# Antibody Fv designs against a DUF551 domain-containing protein

The target is a DUF551 domain-containing protein from Bacteroidota.

Target sequence: MDWTNIKTKLPSKSGVYLVSASKPLSNGRFVFSYVAYYDKENNRWHKYDPFSDSDIKSETIDTVIGWIETLPTFLG

Starting heavy (HC) and light (LC) chains, each numbered sequentially: VH: QVKLVQSGAEVKKPGASVKVSCKASGYTIEEQGFAWVRQAPGQGLEWIGEIFPEEGKANYAQKFQGRATMTADTSTSTVYMELSSLRSEDTAVYYCARELITDFAMDVWGQGTTVTVSS VL: DIQMTQSPSSLSASVGDRVTITCQASQDVRIHLNWYQQKPGKAPKLLIYYAKYLQSGVPSRFSGSGSGTDYTFTISSLQPEDIATYYCQQDYGFTSTFGGGTKVEIK

Predicted structure:
Amino acid sequence: MDWTNIKTKLPSKSGVYLVSASKPLSNGRFVFSYVAYYDKENNRWHKYDPFSDSDIKSETIDTVIGWIETLPTFLG
Amino acid sequence: QVKLVQSGAEVKKPGASVKVSCKASGYTIEEQGFAWVRQAPGQGLEWIGEIFPEEGKANYAQKFQGRATMTADTSTSTVYMELSSLRSEDTAVYYCARELITDFAMDVWGQGTTVTVSS
Amino acid sequence: DIQMTQSPSSLSASVGDRVTITCQASQDVRIHLNWYQQKPGKAPKLLIYYAKYLQSGVPSRFSGSGSGTDYTFTISSLQPEDIATYYCQQDYGFTSTFGGGTKVEIK
């Protein structure tokens, strides 16, 4: 599993990716994994919540630092 | 705890090349980015480029594309910047800086290396 | 490369004054905007990252704000030790750019 640094390459297609994102705190920095949607047309990352009635046009994420090229779904 | 120590001052003639080193101590360099920034006498800061040692990839400002080459040696925790075809306007202090992976801000800076280009 | 226009290029203020410095990017930098302080003969020091977050150990009189193309750096009450040149820097995308700098002096 190889992380891609956003400073070296961005996804070539819109879709869902595993990302590494940061959350600045008043006394430090926190990094976490998240499943995010990448909008290639606008080069923007978005919150992705398949369990809500929201769509991919919900809040943007400006703190993504890395991503994984392919996230397979288990189908057997 | 993290410290960047750069190589010593250089005096060069126009047309020569210079290679500046930057040794990191207190951590391994594989997962961080490193930037090179210069400052000519009495002038502002100028971003030259950055290298990501684990990826072996570098980004260069358009002005330096083709003249600057950045490399890294993870076994010695050292990054390098080589600038070719030197001119008098390349006279500057050259800084290396660590970029935090969390936000790419340059939080630790080397002491600077003075490069003087004179005929 | 994204151009950064920083203003003013210099300013003088009294101790205790509020100081404001601005940077305008040639395109949206999505809060990827940092502020640095540099004193003569020294390497720059990171003050603010992601437009508004203070680096560890930086006094709370320093603050940043902005979004899109327009960013502001503020010293709420200028102190004698704040005499320095201040730079914005965008790190959006694959290349980075500094603003031209603002020299802050005490009058």

All structures and effects described here are computed predictions, not measurements, and real binding may differ.

## The light chain face

For the LC Tyr49Ile design, predicted binding deteriorates. The framework tyrosine rests against target Pro24 and Arg29, whereas isoleucine only grazes Arg29. HC Asp103 and HC Phe104 also lose packing, although HC Glu50 gains a salt bridge to target Lys7. The shorter, branched side chain probably cannot cover the same surface, and the starting sequence remains the working design.

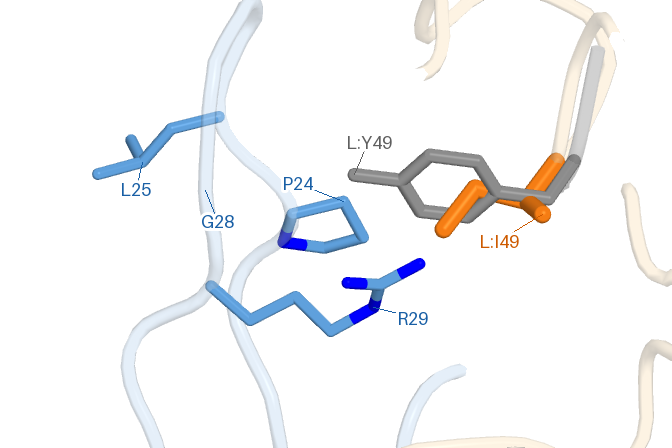
LC Tyr49Ile near target Pro24 and Arg29, with the old side chain gray, the new one orange and target residues blue. Throughout, dashed lines are the polar contacts of just the one model drawn; the description keeps to bonds found in a majority of the models.

With HC Asn59Lys, LC Arg30Ser and LC Phe94Tyr included, the binder is expected to fall far behind the working design. Originally, HC Asn59 hydrogen-bonds to the target Lys7 backbone, LC Arg30 engages target Asn43 and Arg44, and LC Phe94 lies along the target loop from Lys7 to Leu10. The new design has no reliable placement on the target, so no single replacement can be blamed, and none is kept.

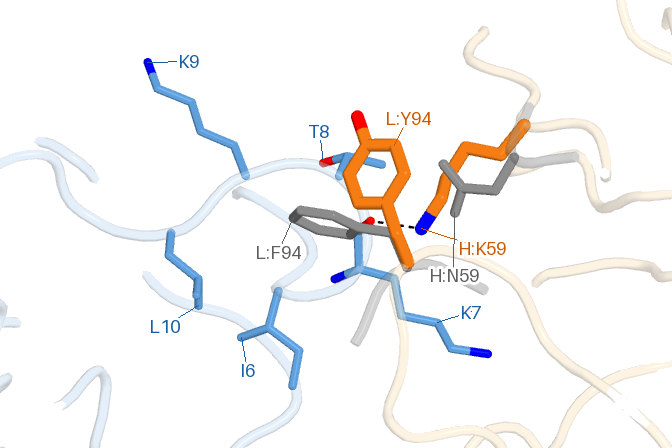
LC Phe94Tyr and HC Asn59Lys beside the target stretch from Ile6 to Leu10.

With LC His32Tyr in place, the binder appears in the prediction to outbind the working design. Both side chains in this CDR-L1 position hydrogen-bond to the target Asp62 backbone. Elsewhere, LC Asp91 gains a salt bridge to target Lys7, while some HC contacts with target Asn5 and Arg29 lapse. The new charge pair may outweigh those losses, and this becomes the working design.

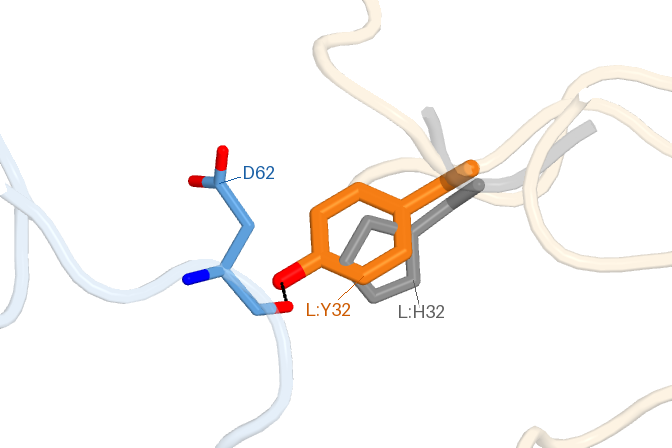
LC His32Tyr next to target Asp62.

## CDR-H3 and the surrounding loops

In terms of predicted binding, HC Glu99Tyr is a large step backward. Neither side chain at this CDR-H3 position touches the target steadily, and neighboring residues even gain contacts, so the interface does not explain the result. The bulky ring might disturb the loop itself. Glutamate stays.

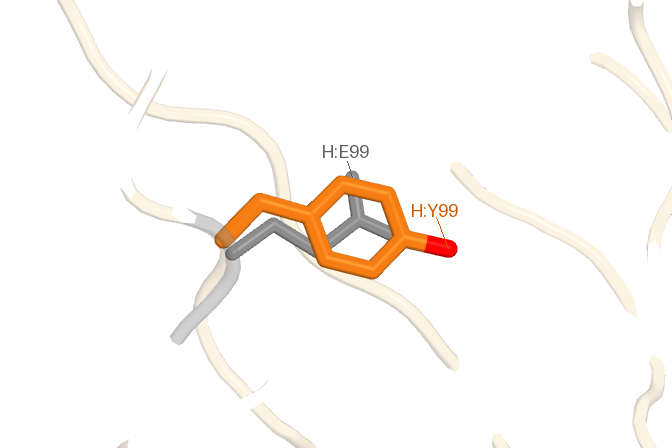
HC Glu99Tyr, with no target residue close enough to be drawn.

HC Glu31Lys, HC Glu99Lys and HC Ile101Glu together bring predicted binding up. HC position 31, in CDR-H1, stays clear of the target, HC Glu101 only brushes target Ile65, and HC Lys99 sits near the like charge of target Lys7. HC Phe52 regains packing on target Asn5, but these contacts hardly account for the gain. All three replacements enter the working design, with no way to divide the credit.

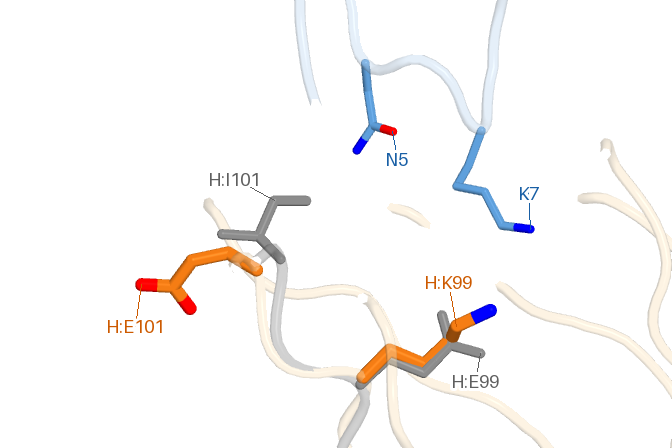
HC Ile101Glu and HC Glu99Lys near target Asn5 and Lys7.

When HC Asn59Tyr, HC Asp103Glu and LC Gly93Arg are modeled together, the complex is strongly destabilized, and no dependable binding arrangement emerges. In the working design, HC Asn59 and the LC Gly93 backbone hydrogen-bond to target Lys7, and HC Asp103 pairs with target Arg29. An arginine beside Lys7 could be repelled, but losing the asparagine's bond is also a plausible cause. The set is dropped.

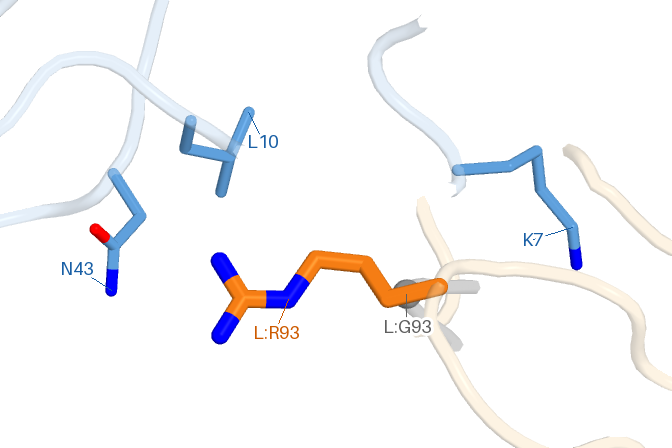
LC Gly93Arg with target Lys7, Leu10 and Asn43.

## Around target Pro24, Arg44 and Arg29

For the design with LC Tyr50Ser and LC Tyr53His in CDR-L2, predicted binding deteriorates sharply. LC Tyr50 covers target Pro24 and Thr63, but serine makes no lasting contact, and LC Tyr32 loses its packing on target Asp62. LC His53 still lies against Pro24. Aromatic rings stack well on proline, so the missing ring at position 50 is the likelier cause, though it is not tested alone. Both tyrosines stay.

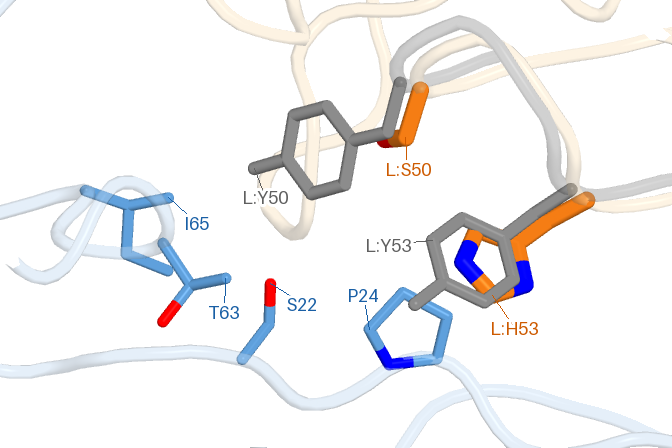
LC Tyr50Ser and LC Tyr53His facing target Ser22, Pro24, Thr63 and Ile65.

As long as LC Asp28Glu is included, the binder is predicted to track the working design closely. The longer CDR-L1 side chain reaches target Arg44 for a salt bridge that aspartate lacks here, while LC Tyr32 stops packing on target Asp62. The two effects may cancel, and the replacement is not adopted.

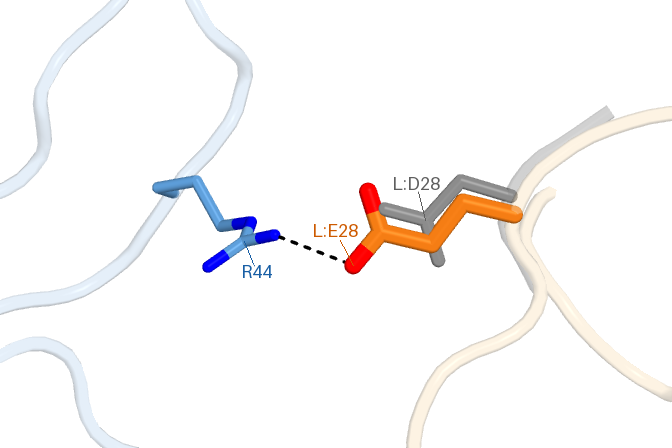
LC Asp28Glu beside target Arg44.

With HC Thr102Ser in place, the modeled binder appears to match the working design. Serine gives up threonine's hydrogen bond to target Arg29 and its packing on Val31. It still leans on Arg29 and bonds to target Ser22 through its backbone, which seems to be enough. The working design keeps threonine.

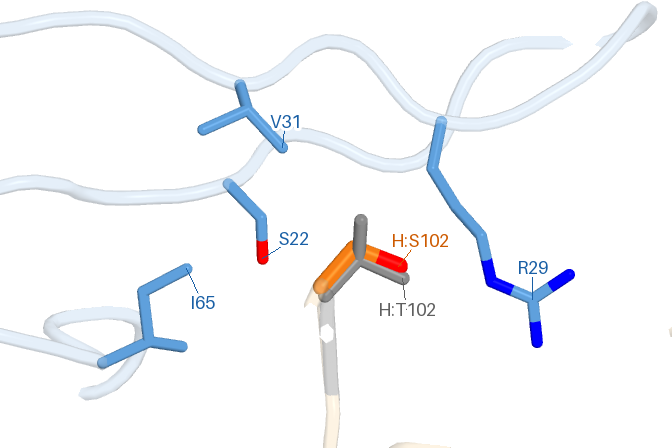
HC Thr102Ser among target Ser22, Arg29, Val31 and Ile65.

## The target loop from Asn5 to Leu10

For predicted binding, LC Asp91Arg is a major step backward. The CDR-L3 aspartate holds target Lys7 by both a backbone hydrogen bond and a salt bridge, and with arginine the complex has no trustworthy structure. A long, positive side chain probably crowds and repels the lysine, so aspartate stays.

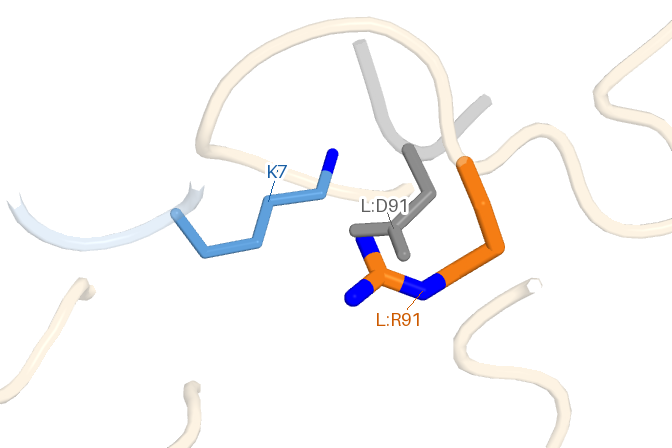
LC Asp91Arg next to target Lys7.

HC Asp103Thr, LC Asp91Asn and LC Gly93Leu together take predicted binding down. Both LC positions keep their backbone bonds to target Lys7, but asparagine offers a neutral hydrogen bond in place of the salt bridge. HC Thr103 hardly reaches target Arg29, which also loses contact with HC Leu100, HC Thr102 and LC Gln55. Removing the acidic partners of both basic residues is a likely cause, and none of these replacements is kept.

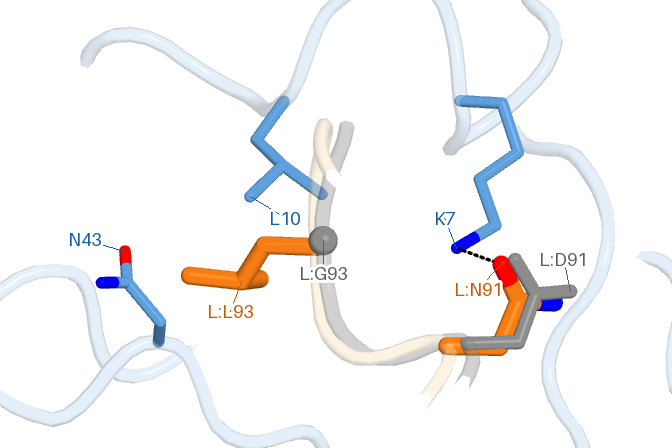
LC Asp91Asn and LC Gly93Leu near target Lys7, Leu10 and Asn43.

When HC Glu55Ser is modeled, the stability of the complex is essentially unaffected. The CDR-H2 glutamate rests on target Thr8, serine only skims it, and HC Leu100 loses its packing on target Arg29. These contacts seem to contribute little. The working design is unchanged.

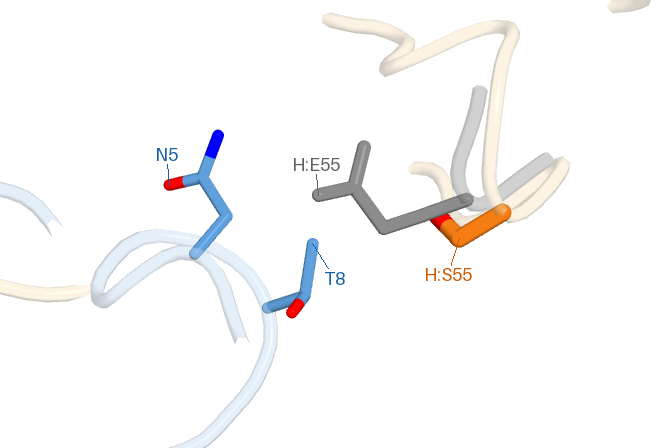
HC Glu55Ser near target Asn5 and Thr8.

For the HC Phe104Ile design, predicted binding weakens. The CDR-H3 phenylalanine fits against target Asn5, Ile6, Lys7 and Ile65, whereas isoleucine leaves that patch and only grazes target Arg29. HC Thr102 loses its hold on target Ser22 and Val31, and new CDR-L1 contacts do not compensate. The broad ring probably seats the whole loop, and it is retained.

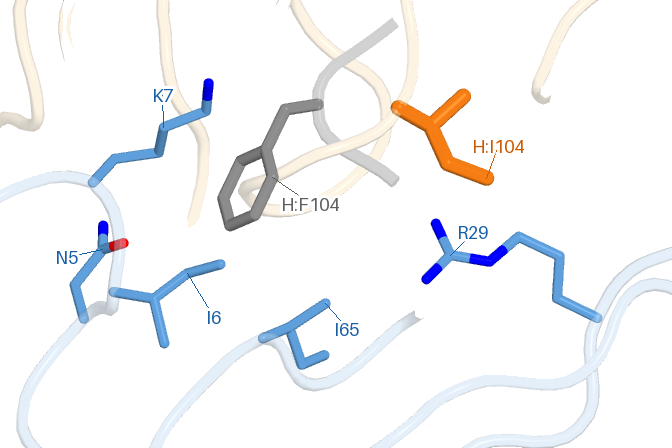
HC Phe104Ile with target Asn5, Ile6, Lys7, Arg29 and Ile65.

## The rim and the target Arg29 pocket

With LC Tyr32His and LC Tyr92Asp included, the binder is expected to outbind the working design. The restored histidine packs on target Asp62 and bonds to its backbone, just as tyrosine does. In CDR-L3, LC Tyr92 lightly touches target Lys7 and Asn43, and aspartate brushes only Lys7. LC Asp28 gains a salt bridge to target Arg44, and LC Arg30 gains packing on Asp62. Extra negative charge may suit this basic neighborhood, but the effect of LC Asp92 is not isolated. Both replacements pass into the working design.

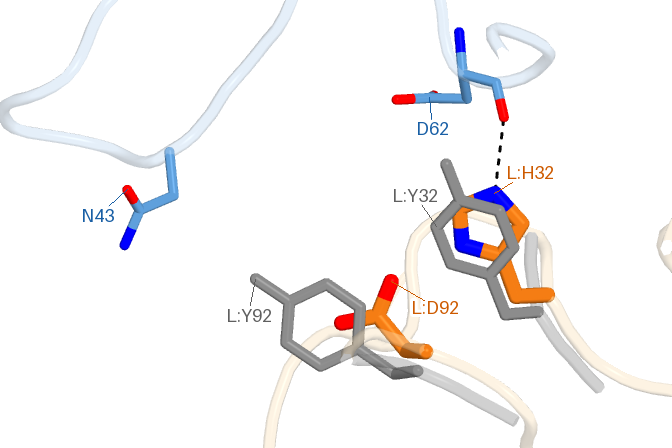
LC Tyr32His and LC Tyr92Asp near target Asn43 and Asp62.

With HC Glu55Lys, HC Glu101Arg and LC Asp28Glu in place, the modeled binder appears level with the working design. HC Lys55 trades packing on target Thr8 for slight contact with Asp2 and Trp3. HC position 101 still only brushes target Ile65, and LC Glu28 preserves the bridge to target Arg44. Charge at the two HC positions seems to matter little, unless the effects cancel. The set is not adopted.

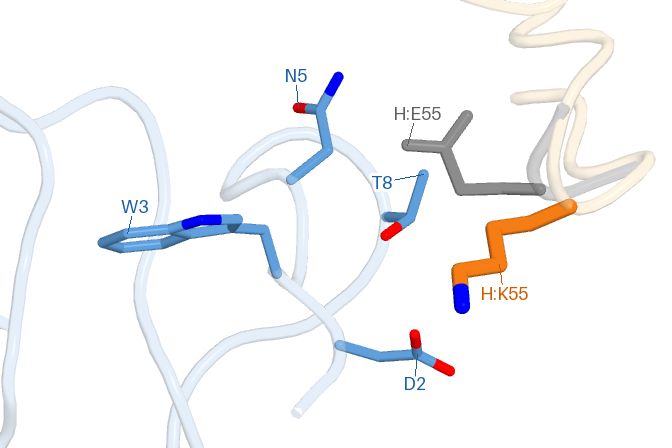
HC Glu55Lys with target Asp2, Trp3, Asn5 and Thr8.

In predicted binding, LC Asp28Pro with LC Tyr49Asp is a step backward. Proline forfeits the bridge to target Arg44. LC Asp49 exchanges packing on target Pro24 and Arg29 for a salt bridge to Arg29, which gains contact with LC Tyr53 but loses HC Asp103 and LC Gln55. The new bridge thus seems merely to displace an existing one while the ring's coverage is lost. Neither replacement is kept.

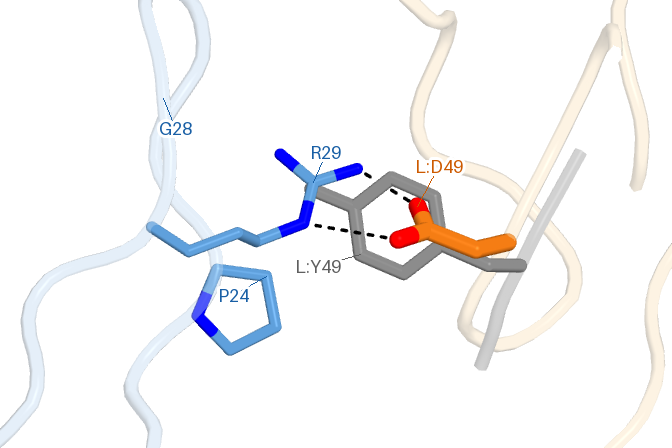
LC Tyr49Asp beside target Pro24, Gly28 and Arg29.

HC Thr102Gly, HC Asp103Asn and HC Met106Phe together lower predicted binding. Glycine keeps the backbone bond to target Ser22 but has no side chain for Arg29 or Val31. Asparagine loses the salt bridge to target Arg29, and LC Gln55 also lets go of that arginine. Neither residue at HC position 106 contacts the target steadily. Leaving Arg29 with so few partners probably explains the decline, and the set is dropped.

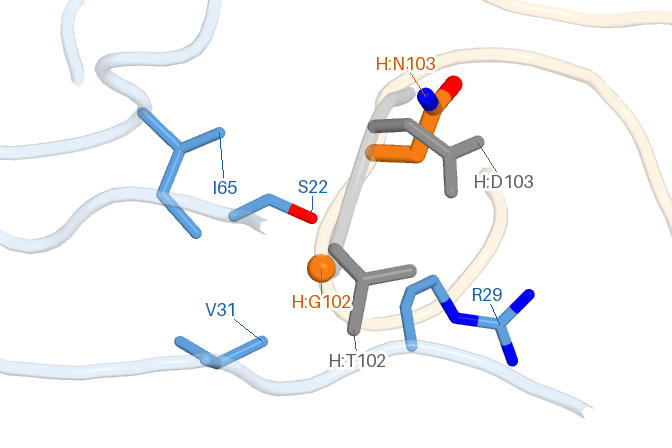
HC Thr102Gly and HC Asp103Asn near target Ser22, Arg29, Val31 and Ile65.

## What the predictions favor

The best design overall carries HC Glu31Lys, HC Glu99Lys, HC Ile101Glu and LC Tyr92Asp, with LC position 32 back at histidine. Its interface is modeled with confidence, and it is predicted to bind far better than the start.

Final sequences: VH: QVKLVQSGAEVKKPGASVKVSCKASGYTIEKQGFAWVRQAPGQGLEWIGEIFPEEGKANYAQKFQGRATMTADTSTSTVYMELSSLRSEDTAVYYCARKLETDFAMDVWGQGTTVTVSS VL: DIQMTQSPSSLSASVGDRVTITCQASQDVRIHLNWYQQKPGKAPKLLIYYAKYLQSGVPSRFSGSGSGTDYTFTISSLQPEDIATYYCQQDDGFTSTFGGGTKVEIK

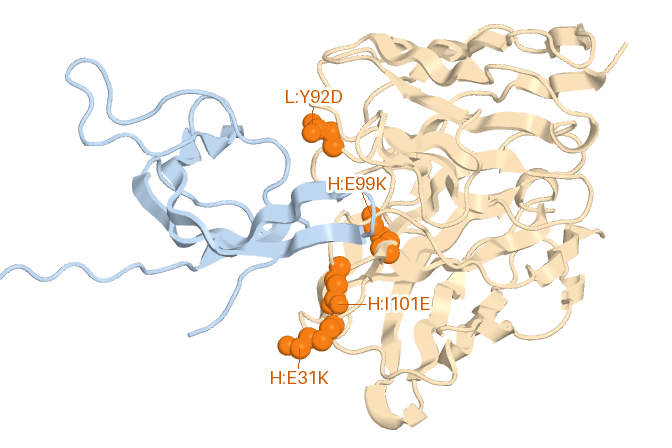
The whole final complex, with the target pale blue, the binder pale orange and side chains that differ from the start as orange spheres.

The predictions favor acidic partners for the target's basic residues: LC Asp91 for Lys7, HC Asp103 for Arg29 and, less decisively, either acid at LC position 28 for Arg44. They also favor aromatic rings, with HC Phe104 against the target's Asn5 to Lys7 stretch and Ile65, and LC Tyr49 and LC Tyr50 over target Pro24. A small hydroxyl side chain suits HC position 102, and either histidine or tyrosine at LC position 32 can bond to the target Asp62 backbone. HC Asn59 and LC Phe94 hold the target Lys7 loop and are worth preserving, although neither is tested alone.

HC positions 55 and 101 look tolerant. The changes to avoid are a positive charge at LC position 91, removal of the acids facing target Lys7 and Arg29, smaller side chains in place of the rings at HC 104, LC 49 and LC 50, and tyrosine at HC position 99. An added salt bridge does not by itself raise predicted binding when packing is lost alongside it.